The target is a SmpA/OmlA family protein from Bacteroidota, possibly one domain of a longer chain.

Target sequence: MIKNIKYLYLFILVCGCAPKTEIAKYGQHYQKFNDYKSLAEAVKLMPTDISTSEVKKILGDPIDNGFDYRYLVDSTGVNNCPVGAVFNIDQKGKITNRWIDEICE

The binder is an antibody Fv, a heavy chain paired with a light chain.

Starting binder sequences: VH: EVQLVESGGGLVQPGRSLTLSCGASGFDVVLQSMHWVRQAPGKGLEWVSGIEPGSSVIGYADSVKGRFIISRDNAKNSLYLHMRSLTAEDTALYYCAKVRHRGGGGDSGADYWGQGTLVTVSS VL: QSVLTQPPSVSAAPGQKVAISCSGSTSNIGAGDVSWYQQFPGTAPKLLLYDDSKRLSGIPDRFSGSKSGTSATLGITGLQTGDEAVYFCSTWDDSLDRFLFGGGTKLTVL

Folding the sequences together gives this model.
């Protein structure tokens, strides 16, 4: 039962609308600049059960290896490997893990 | 630019508790797998515990199971080892280590280590 | 009494070569990827090799790794006095559900 605008704002905040707005902002900045900070902040704000389609909506088109999605930044690591976010994908198409590091084969 | 700094070690009596901290810079702890590894004086390395990017605990060495708890804090960018019921066998230099990830999944060893924090358990 | 067995020590002259063995089982070396670490006195371990044989950037190619069955080997050629250290192997064990380190091998260059 919502009697006034104050209780409506509390209900919206409990539903987590602000984190989705923040994720989209960082994701759009990453898509434009390929910067580490925006990528890292977007990934940290993602829910643990995020889908591959939701990740693509936030970060754009990945490097799609089937078994993972990769999103690179503009720099290389100390071992001259690409740096970026990796989303591991199981045989059912579910994201099982996500990490950001130098990606060395 | 990656740095790991352990703290919280010291001299404690058997049966007491202690919490070790590992402050990280140059990367986000919540986005990496992290280990605690210890080395008793004059001895080899012993893996103590690890934690995955999704906050799942990898496990614990049998010698510390039920007594030690690994955790981390995103806001402080820090890894913790909560140690209870300490014994003389827990005397060691405790390292935190960042785990290296490789393409295609899996972990490929620990590429960055702190300098360690010494825990001495003695009456 | 490490699950991963290494010789306690090896030695050779400068310019020579050594091989450091790491023996395990089907549940660890036989199933997992082997890493090798170098540790100088009073310092933290340093990762040299990962994924059985791959060198980190900046590690000279005179350090090499191989694996056969349940045994792994670190090879070091062109030994230098600066190579004196303790060397550890490491891998995951599927049966014990934990990471293992070998007991360490002290290399002396004399």
């Amino acid at each position: 039962m919502i009697k006034n605008i104050k209780y409506l704002y509390l209900f919206i905040l409990v539903c987590g609308c602000a984190p989705k707005t923040e994720i989209a902002k960082y994701g759009q900045h990453y898509q434009k600049f390929n910067d580490y900070k925006s990528l890292a902040e977007a990934v940290k704000l993602m829910p643990t059960d995020i889908s591959t389609s939701e990740v693509k909506k936030i970060l754009g088109d990945p490097i799609d290896n089937g078994f993972d999605y990769r999103y690179l930044v503009d720099s290389t690591g100390v071992n001259n490997c690409p740096v970026g976010a990796v989303f591991n994908i199981d045989q059912k198409g579910k994201i099982t893990n996500r990490w950001i590091d130098e990606i060395c084969e | 630019e990656v740095q790991l700094v352990e703290s919280g070690g010291g001299l404690v009596q058997p049966g007491r508790s202690l919490t070790l901290s590992c402050g990280a810079s140059g990367f986000d702890v919540v986005l990496q797998s992290m280990h605690w590894v210890r080395q008793a004086p004059g001895k080899g390395l012993e893996w103590v515990s690890g934690i995955e990017p999704g906050s799942s605990v990898i496990g614990y060495a049998d010698s510390v199971k039920g007594r030690f708890i690994i955790s981390r804090d995103n806001a402080k960018n820090s890894l913790y080892l909560h140690m209870r019921s300490l014994t003389a066998e827990d005397t060691a230099l405790y390292y935190c280590a960042k785990v290296r990830h490789r393409g295609g999944g899996g972990d490929s060893g620990a590429d960055y280590w702190g300098q360690g924090t010494l825990v001495t358990v003695s009456s | 009494q490490s699950v991963l067995t290494q010789p306690p020590s090896v030695s050779a002259a400068p310019g020579q070569k050594v091989a450091i063995s790491c023996s395990g089982s089907t549940s660890n070396i036989g199933a997992g990827d082997v890493s090798w670490y170098q540790q100088f006195p009073g310092t933290a371990p340093k990762l040299l090799l990962y994924d059985d044989s791959k060198r980190l950037s900046g590690i000279p190619d005179r350090f090499s790794g191989s694996k056969s069955g349940t045994s792994a080997t670190l090879g070091i050629t062109g030994l230098q006095t600066g190579d004196e250290a303790v060397y550890f192997c490491s891998t995951w064990d599927d049966s014990l559900d934990r990471f293992l380190f070998g007991g360490g091998t002290k290399l002396t260059v004399l």

Residues are numbered sequentially along each chain, not by an antibody scheme. The structures and binding outcomes here are all computed predictions; none has been measured.

In the starting model, the heavy chain covers a target helix (Tyr36 to Lys44) and a neighboring strand (Thr96 to Glu102). On CDR-H1, heavy Asp28 forms a salt bridge with target Lys44, while heavy Leu31 packs on target Ala40, Lys44 and Ile100 and pairs backbone to backbone with Ile100. Heavy Pro53, on CDR-H2, packs on target Asn97. On CDR-H3, heavy Lys98 forms a salt bridge with target Asp101, and heavy His101 packs on target Trp99. The light chain adds Lys54 and Ser57, which bond to target Glu105 and Asn79. This design is the first baseline.

## Trial 1: heavy Pro53Arg/Gly105Ser

The double mutation is predicted to weaken binding greatly, so the baseline stays. Heavy Pro53 packs on target Asn97, and heavy Gly105 on CDR-H3 only grazes target Asn88. The mutant has no reliable predicted placement, so its new contacts are unknown. Arginine's bulk may be hard to fit where proline sits, though the two mutations are not separated.

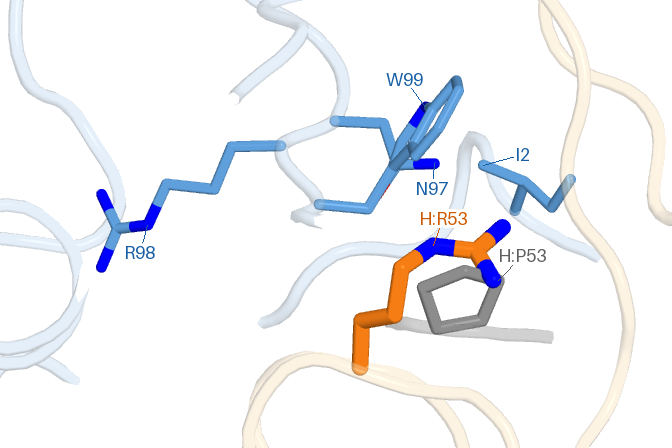
Heavy Pro53Arg, with the old side chain gray, the new one orange, and target Ile2, Asn97, Arg98 and Trp99 blue. These views use one predicted model apiece and draw its polar contacts as dashes; the text goes by what most predictions agree on, which may be fewer bonds.

## Trial 2: heavy Leu31Glu/Gly103Thr

This pair is a far poorer predicted binder, and the baseline is kept. Heavy Leu31 lies against target Ala40, Lys44 and Ile100; heavy Gly103 has only slight contact with target Arg70 and Glu105. No dependable mutant pose shows what replaces them. A charged glutamate probably suits the greasy surface of Ala40 and Ile100 poorly, even with Lys44 nearby.

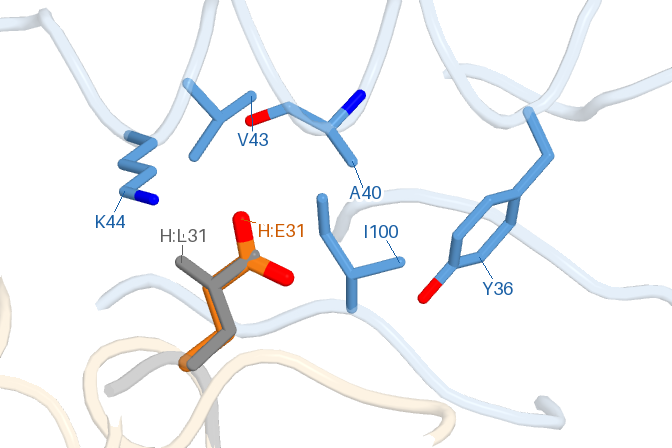
Heavy Leu31Glu beside target Tyr36, Ala40, Val43, Lys44 and Ile100.

## Trial 3: heavy Leu31Pro/light Lys54Arg

Predicted affinity decreases sharply, and the baseline does not change. Heavy Leu31 offers both side-chain packing and a backbone pairing with target Ile100. Light Lys54, on CDR-L2, hydrogen-bonds to the backbone of target Glu105, and arginine would keep its positive charge. The mutant's pose is too uncertain to read. Proline is smaller than leucine and may fill the site less well.

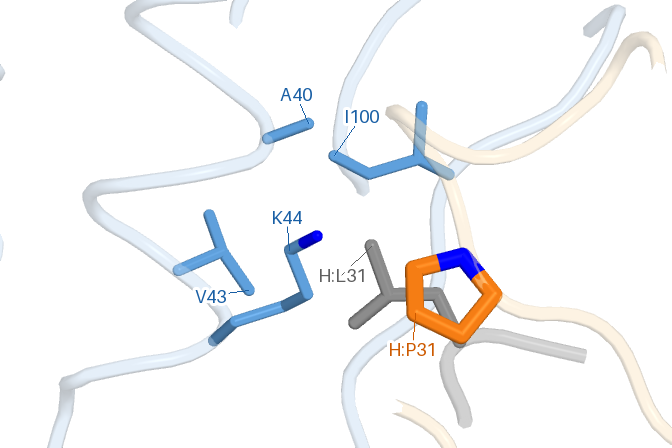
Heavy Leu31Pro, laid onto the earlier design's pose, near target Ala40, Val43, Lys44 and Ile100.

## Trial 4: heavy Leu31Tyr/light Tyr50Phe

Together these mutations are predicted to destabilize the complex, and the baseline remains in place. Tyrosine would replace leucine against target Ala40, Lys44 and Ile100. Light Tyr50, a framework residue, makes only marginal contact with target Cys104 and Glu105. The new arrangement is not predicted with confidence; tyrosine's larger, more polar side chain may fit this site less well.

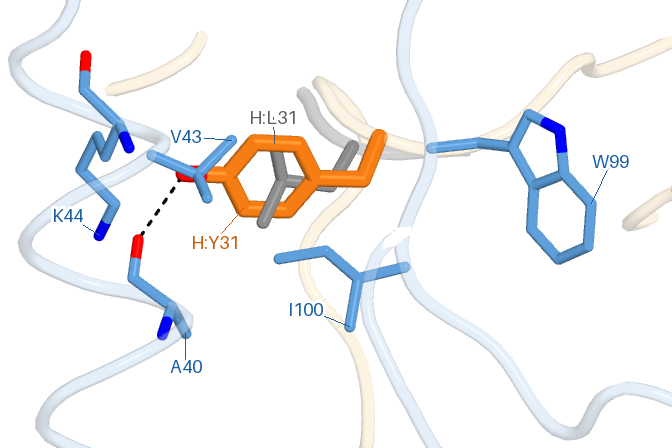
Heavy Leu31Tyr with target Ala40, Val43, Lys44, Trp99 and Ile100.

## Trial 5: heavy Pro53Ser/Tyr112Trp

Predicted binding is essentially unchanged, and the baseline is not replaced. Heavy Ser53 exchanges proline's packing on target Asn97 for hydrogen bonds to Asn97 and to the backbone of target Arg98. Heavy Tyr112, near the end of CDR-H3, loses its faint contact with target Val78 when it becomes tryptophan. The new polar contacts may simply offset the lost packing.

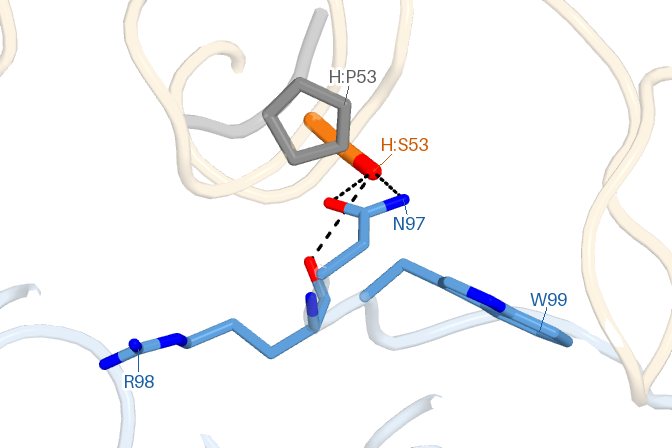
Heavy Pro53Ser near target Asn97, Arg98 and Trp99.

## Trial 6: heavy Asp28Gln/Lys98His

The pair is predicted to weaken binding by a wide margin; the baseline holds. Heavy Asp28 bonds to target Tyr36 and forms a salt bridge with target Lys44, while heavy Lys98 forms one with target Asp101. The mutant's contacts cannot be read reliably. Glutamine has no charge to offer Lys44, a plausible cause of the loss, although histidine at 98 may contribute.

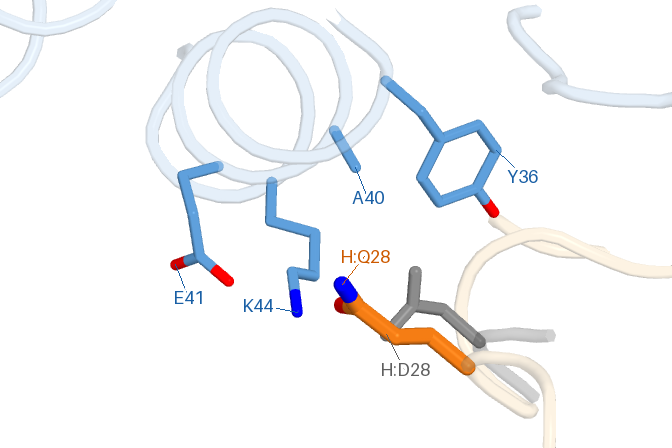
Heavy Asp28Gln, laid onto the earlier design's pose, with target Tyr36, Ala40, Glu41 and Lys44.

## Trial 7: heavy Gly54Val/His101Ile

This double mutant is a better predicted binder and becomes the new baseline. Heavy Gly54 has no steady contact, whereas Val54 packs on target Asn97 and Arg98 and bonds to Asn97 through its own backbone. Heavy Ile101 still packs on target Trp99, as histidine did. The backbones of heavy Arg102 and Gly103 also gain bonds to target Asn88. Valine's added nonpolar surface may help, but the two mutations share the gain.

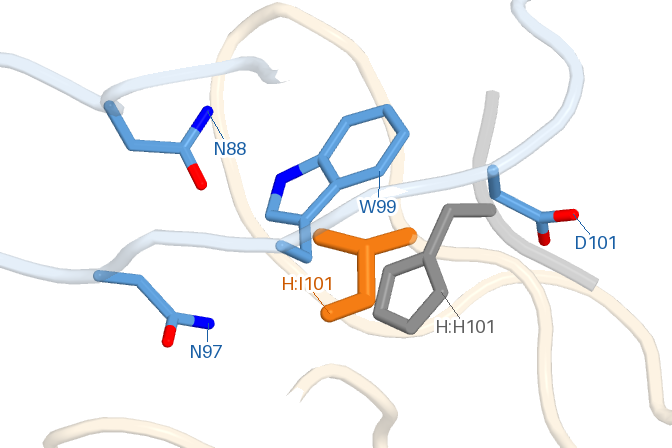
Heavy His101Ile near target Asn88, Asn97, Trp99 and Asp101.

## Trial 8: heavy Gly105Tyr/Tyr112Met

Predicted binding is weaker, so the Val54/Ile101 baseline carries on. Neither new side chain holds a steady contact with the target; the glycine and tyrosine they replace had barely any. Elsewhere, heavy Arg102 and Gly103 lose their backbone bonds to target Asn88, while heavy Pro53 now packs on target Trp99. Tyrosine's bulk at 105 may disturb the loop.

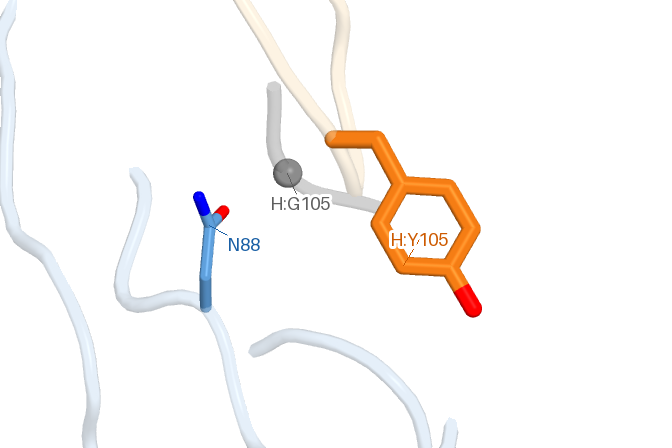
Heavy Gly105Tyr and target Asn88.

## Trial 9: heavy Arg100Leu/Gly104Ala

The complex is predicted to be strongly destabilized, and the baseline stands. Heavy Arg100 packs on target Cys104; leucine only brushes target Asp101. Heavy Ala104 keeps a trace of contact with target Asn88. Heavy Val54 also loses its bond to, and packing on, target Asn97. Removing a positive charge near acidic Asp101 and Glu102 may be costly, but the alanine is not ruled out.

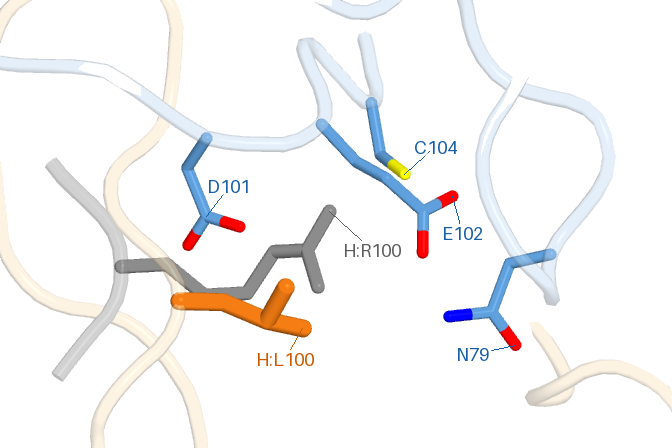
Heavy Arg100Leu near target Asn79, Asp101, Glu102 and Cys104.

## Trial 10: heavy Gly104Asp/light Tyr50His

Predicted affinity decreases greatly, leaving the baseline as it was. Heavy Gly104 lightly touches target Phe67, Asp68 and Asn88; aspartate retains only the touch on Asn88. Light His50 loses tyrosine's slight contact with target Cys104, and heavy Arg102 loses its backbone bond to Asn88. A new negative charge close to target Asp68 may be unfavorable.

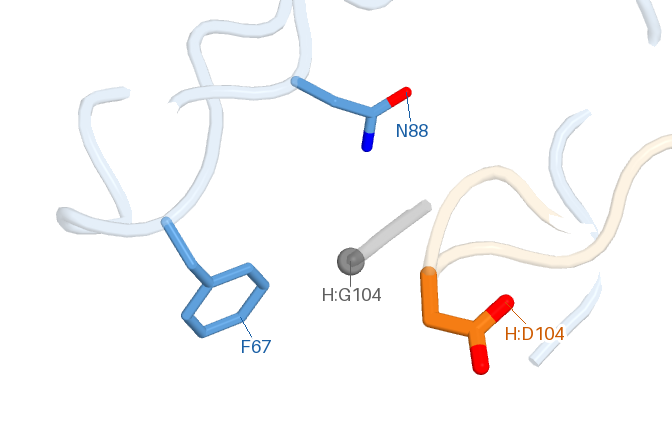
Heavy Gly104Asp with target Phe67 and Asn88.

## Trial 11: heavy Gln32Tyr/Val54Asn

The combination is a much poorer predicted binder, and the baseline is retained. Heavy Gln32 hydrogen-bonds to the backbone of target Ile100 and packs on target Asp101, while heavy Val54 packs on target Asn97 and Arg98. No trustworthy pose shows their replacements. Asparagine gives up valine's nonpolar surface, which may matter, but tyrosine at 32 could equally be to blame.

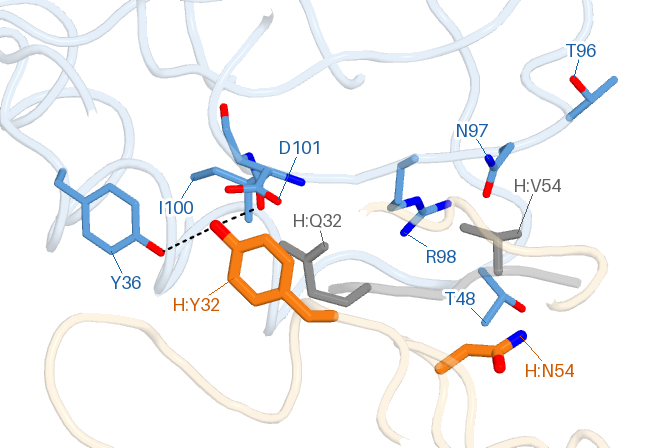
Heavy Gln32Tyr and Val54Asn around target Tyr36, Thr48, Thr96, Asn97, Arg98, Ile100 and Asp101.

## Trial 12: heavy Leu31Tyr/Pro53Trp

These mutations are predicted to weaken binding severely; the baseline is unchanged. In this baseline heavy Leu31 packs on target Val43 as well as Ala40, Lys44 and Ile100, and heavy Pro53 packs on target Asn97 and Arg98. The mutant interface is not resolved. Two larger aromatic side chains may be too bulky for these closely packed places.

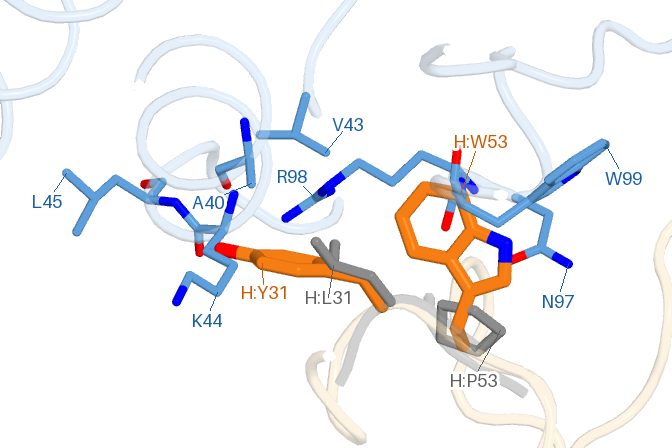
Heavy Leu31Tyr and Pro53Trp, laid onto the earlier design's pose, with target Ala40, Val43, Lys44, Leu45, Asn97, Arg98 and Trp99.

## Trial 13: heavy Asp28Ser/light Leu56Gln

Predicted binding is far weaker, and the baseline persists. Heavy Ser28 only skims target Lys44, where aspartate formed a salt bridge. Light Gln56 gains a hydrogen bond to target Asn79, yet the whole pose shifts and heavy Val54 loses its contacts with target Asn97. Loss of the negative charge facing Lys44 is a likely contributor.

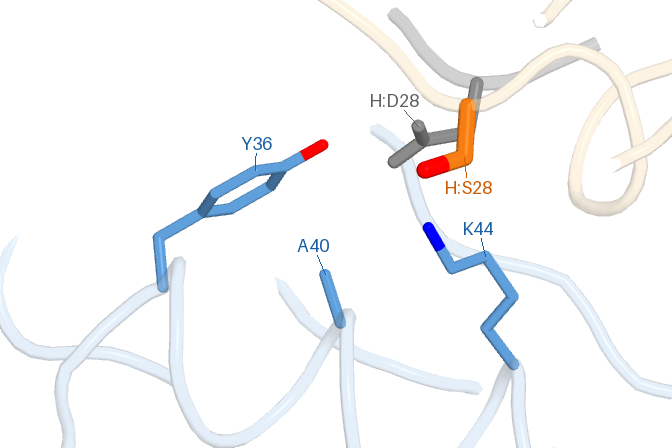
Heavy Asp28Ser near target Tyr36, Ala40 and Lys44.

## Trial 14: heavy Gln32Ser/Gly103Pro

The pair is predicted to strengthen binding and is carried forward as the baseline. This happens although heavy Ser32 loses glutamine's bond to the backbone of target Ile100 and its packing on target Asp101. Heavy Pro103 keeps the backbone bond to target Asn88. Heavy Asp28 regains a bond to target Tyr36, and heavy Pro53 moves its packing from target Arg98 to Trp99, but other backbone bonds disappear. The contacts do not clearly explain the gain.

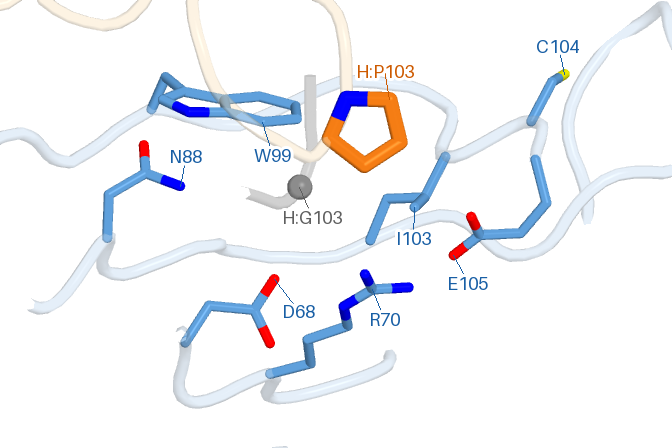
Heavy Gly103Pro with target Asp68, Arg70, Asn88, Trp99, Ile103, Cys104 and Glu105.

## Trial 15: heavy Leu31Gly/Ile101Arg

This version is predicted to destabilize the complex markedly, so the baseline is not updated. Heavy Gly31 keeps the backbone pairing with target Ile100 but loses all of leucine's packing. Heavy Arg101 still packs on target Trp99 and adds a bond to target Asn97. Heavy Arg100 gains a salt bridge with target Glu102, while heavy Asp28 loses its own with Lys44. The missing leucine side chain probably leaves the helix poorly covered.

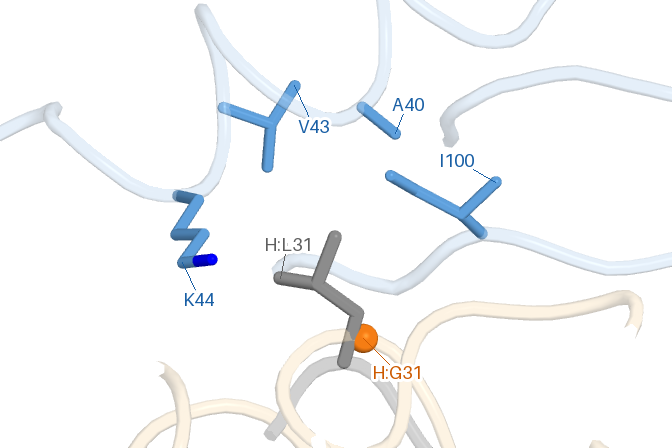
Heavy Leu31Gly beside target Ala40, Val43, Lys44 and Ile100.

## Trial 16: heavy Pro53Gly/Ile101Phe

Predicted affinity increases greatly, and this design becomes the baseline. Heavy Phe101 packs on target Val86, Trp99, Asp101 and Ile103, where isoleucine packed on Trp99 alone, and its backbone bonds to Asp101. Heavy Gly53 keeps only light contact with target Asn97, Arg98 and Trp99. Nearby, heavy Ser33 bonds to Trp99, and heavy Glu52 packs on Trp99 and bonds to Asn97 through its backbone. Phenylalanine's larger aromatic surface may drive the gain, though glycine's share is unknown.

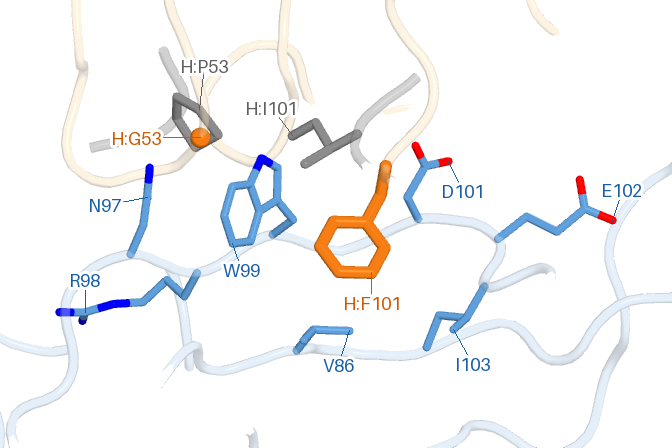
Heavy Ile101Phe and Pro53Gly among target Val86, Asn97, Arg98, Trp99, Asp101, Glu102 and Ile103.

## Trial 17: heavy Ser56Gly/Gly104Ser

The double mutant is a poorer predicted binder, and the Gly53/Phe101 baseline remains. Neither position has a steady target contact before or after the change. The losses lie elsewhere: heavy Ser33 no longer bonds to target Trp99, heavy Glu52 no longer packs on it, and heavy Ser55 loses its bond to the backbone of target Thr96. Any effect is therefore indirect, and its origin is unclear.

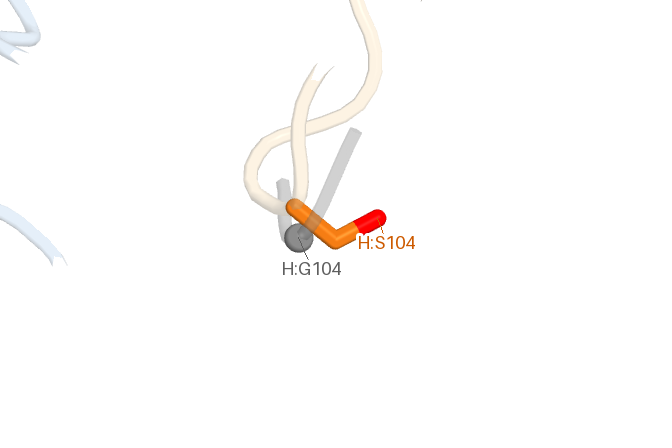
Heavy Gly104Ser, with no target residue close enough to be drawn.

## Trial 18: heavy Asp28Tyr/Leu31Phe

Predicted binding is much weaker, and the baseline stays. Heavy Tyr28 packs on target Tyr36, Ala40, Glu41 and Lys44 and bonds to Glu41, but the salt bridge with Lys44 is gone. Heavy Phe31 adds packing on target Trp99 yet loses the backbone pairing with target Ile100. The pose shifts, and heavy Ser33 and Glu52 lose bonds to Trp99 and Asn97. Swapping aspartate's charge for a neutral ring may account for part of this.

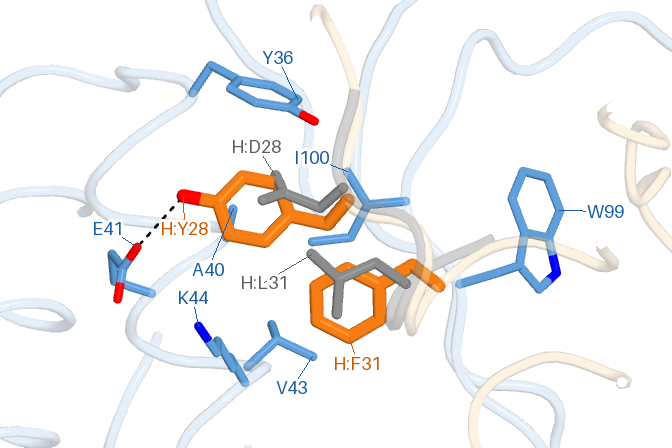
Heavy Leu31Phe and Asp28Tyr with target Tyr36, Ala40, Glu41, Val43, Lys44, Trp99 and Ile100.

## The best design

The design from trial 16 is the overall best, with a far stronger predicted interface than the start. Its heavy chain carries Gln32Ser, Pro53Gly, Gly54Val, His101Phe and Gly103Pro; the light chain is unchanged.

Final binder sequences: VH: EVQLVESGGGLVQPGRSLTLSCGASGFDVVLSSMHWVRQAPGKGLEWVSGIEGVSSVIGYADSVKGRFIISRDNAKNSLYLHMRSLTAEDTALYYCAKVRFRPGGGDSGADYWGQGTLVTVSS VL: QSVLTQPPSVSAAPGQKVAISCSGSTSNIGAGDVSWYQQFPGTAPKLLLYDDSKRLSGIPDRFSGSKSGTSATLGITGLQTGDEAVYFCSTWDDSLDRFLFGGGTKLTVL

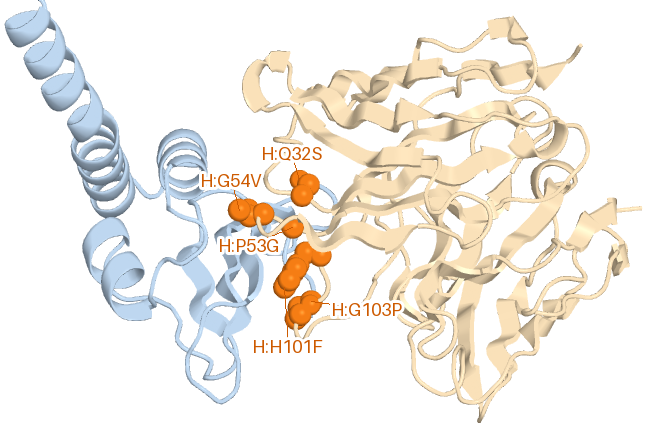
The whole final complex, with the target pale blue, the binder pale orange, and the side chains that differ from the start as orange spheres.

## What this target wants from a binder

The predictions favor a negative charge at heavy 28, facing target Lys44: glutamine, serine and tyrosine all accompany large losses. At heavy 31 they favor leucine, which fits against the helix and Ile100. Charged, smaller and aromatic replacements all fare worse, though always alongside a second mutation.

Heavy 101 is the place for a nonpolar side chain over target Trp99. Isoleucine and then phenylalanine accompany gains, while arginine accompanies a large loss. Beside it, heavy 53 appears to prefer something small: serine is neutral and glycine belongs to the best design, whereas arginine and tryptophan appear in much weaker ones. Valine at heavy 54 looks favorable, with its packing on target Arg98.

Positive charges at heavy 98 and 100 match target Asp101 and Glu102, and are best kept. Heavy Gly104 is also best left alone, since alanine, aspartate and serine all come with losses. Serine at 32 and proline at 103 arrive together, so their separate value is unknown. On the light chain, Lys54 and Ser57 supply supporting bonds at the edge, but no trial tests either alone.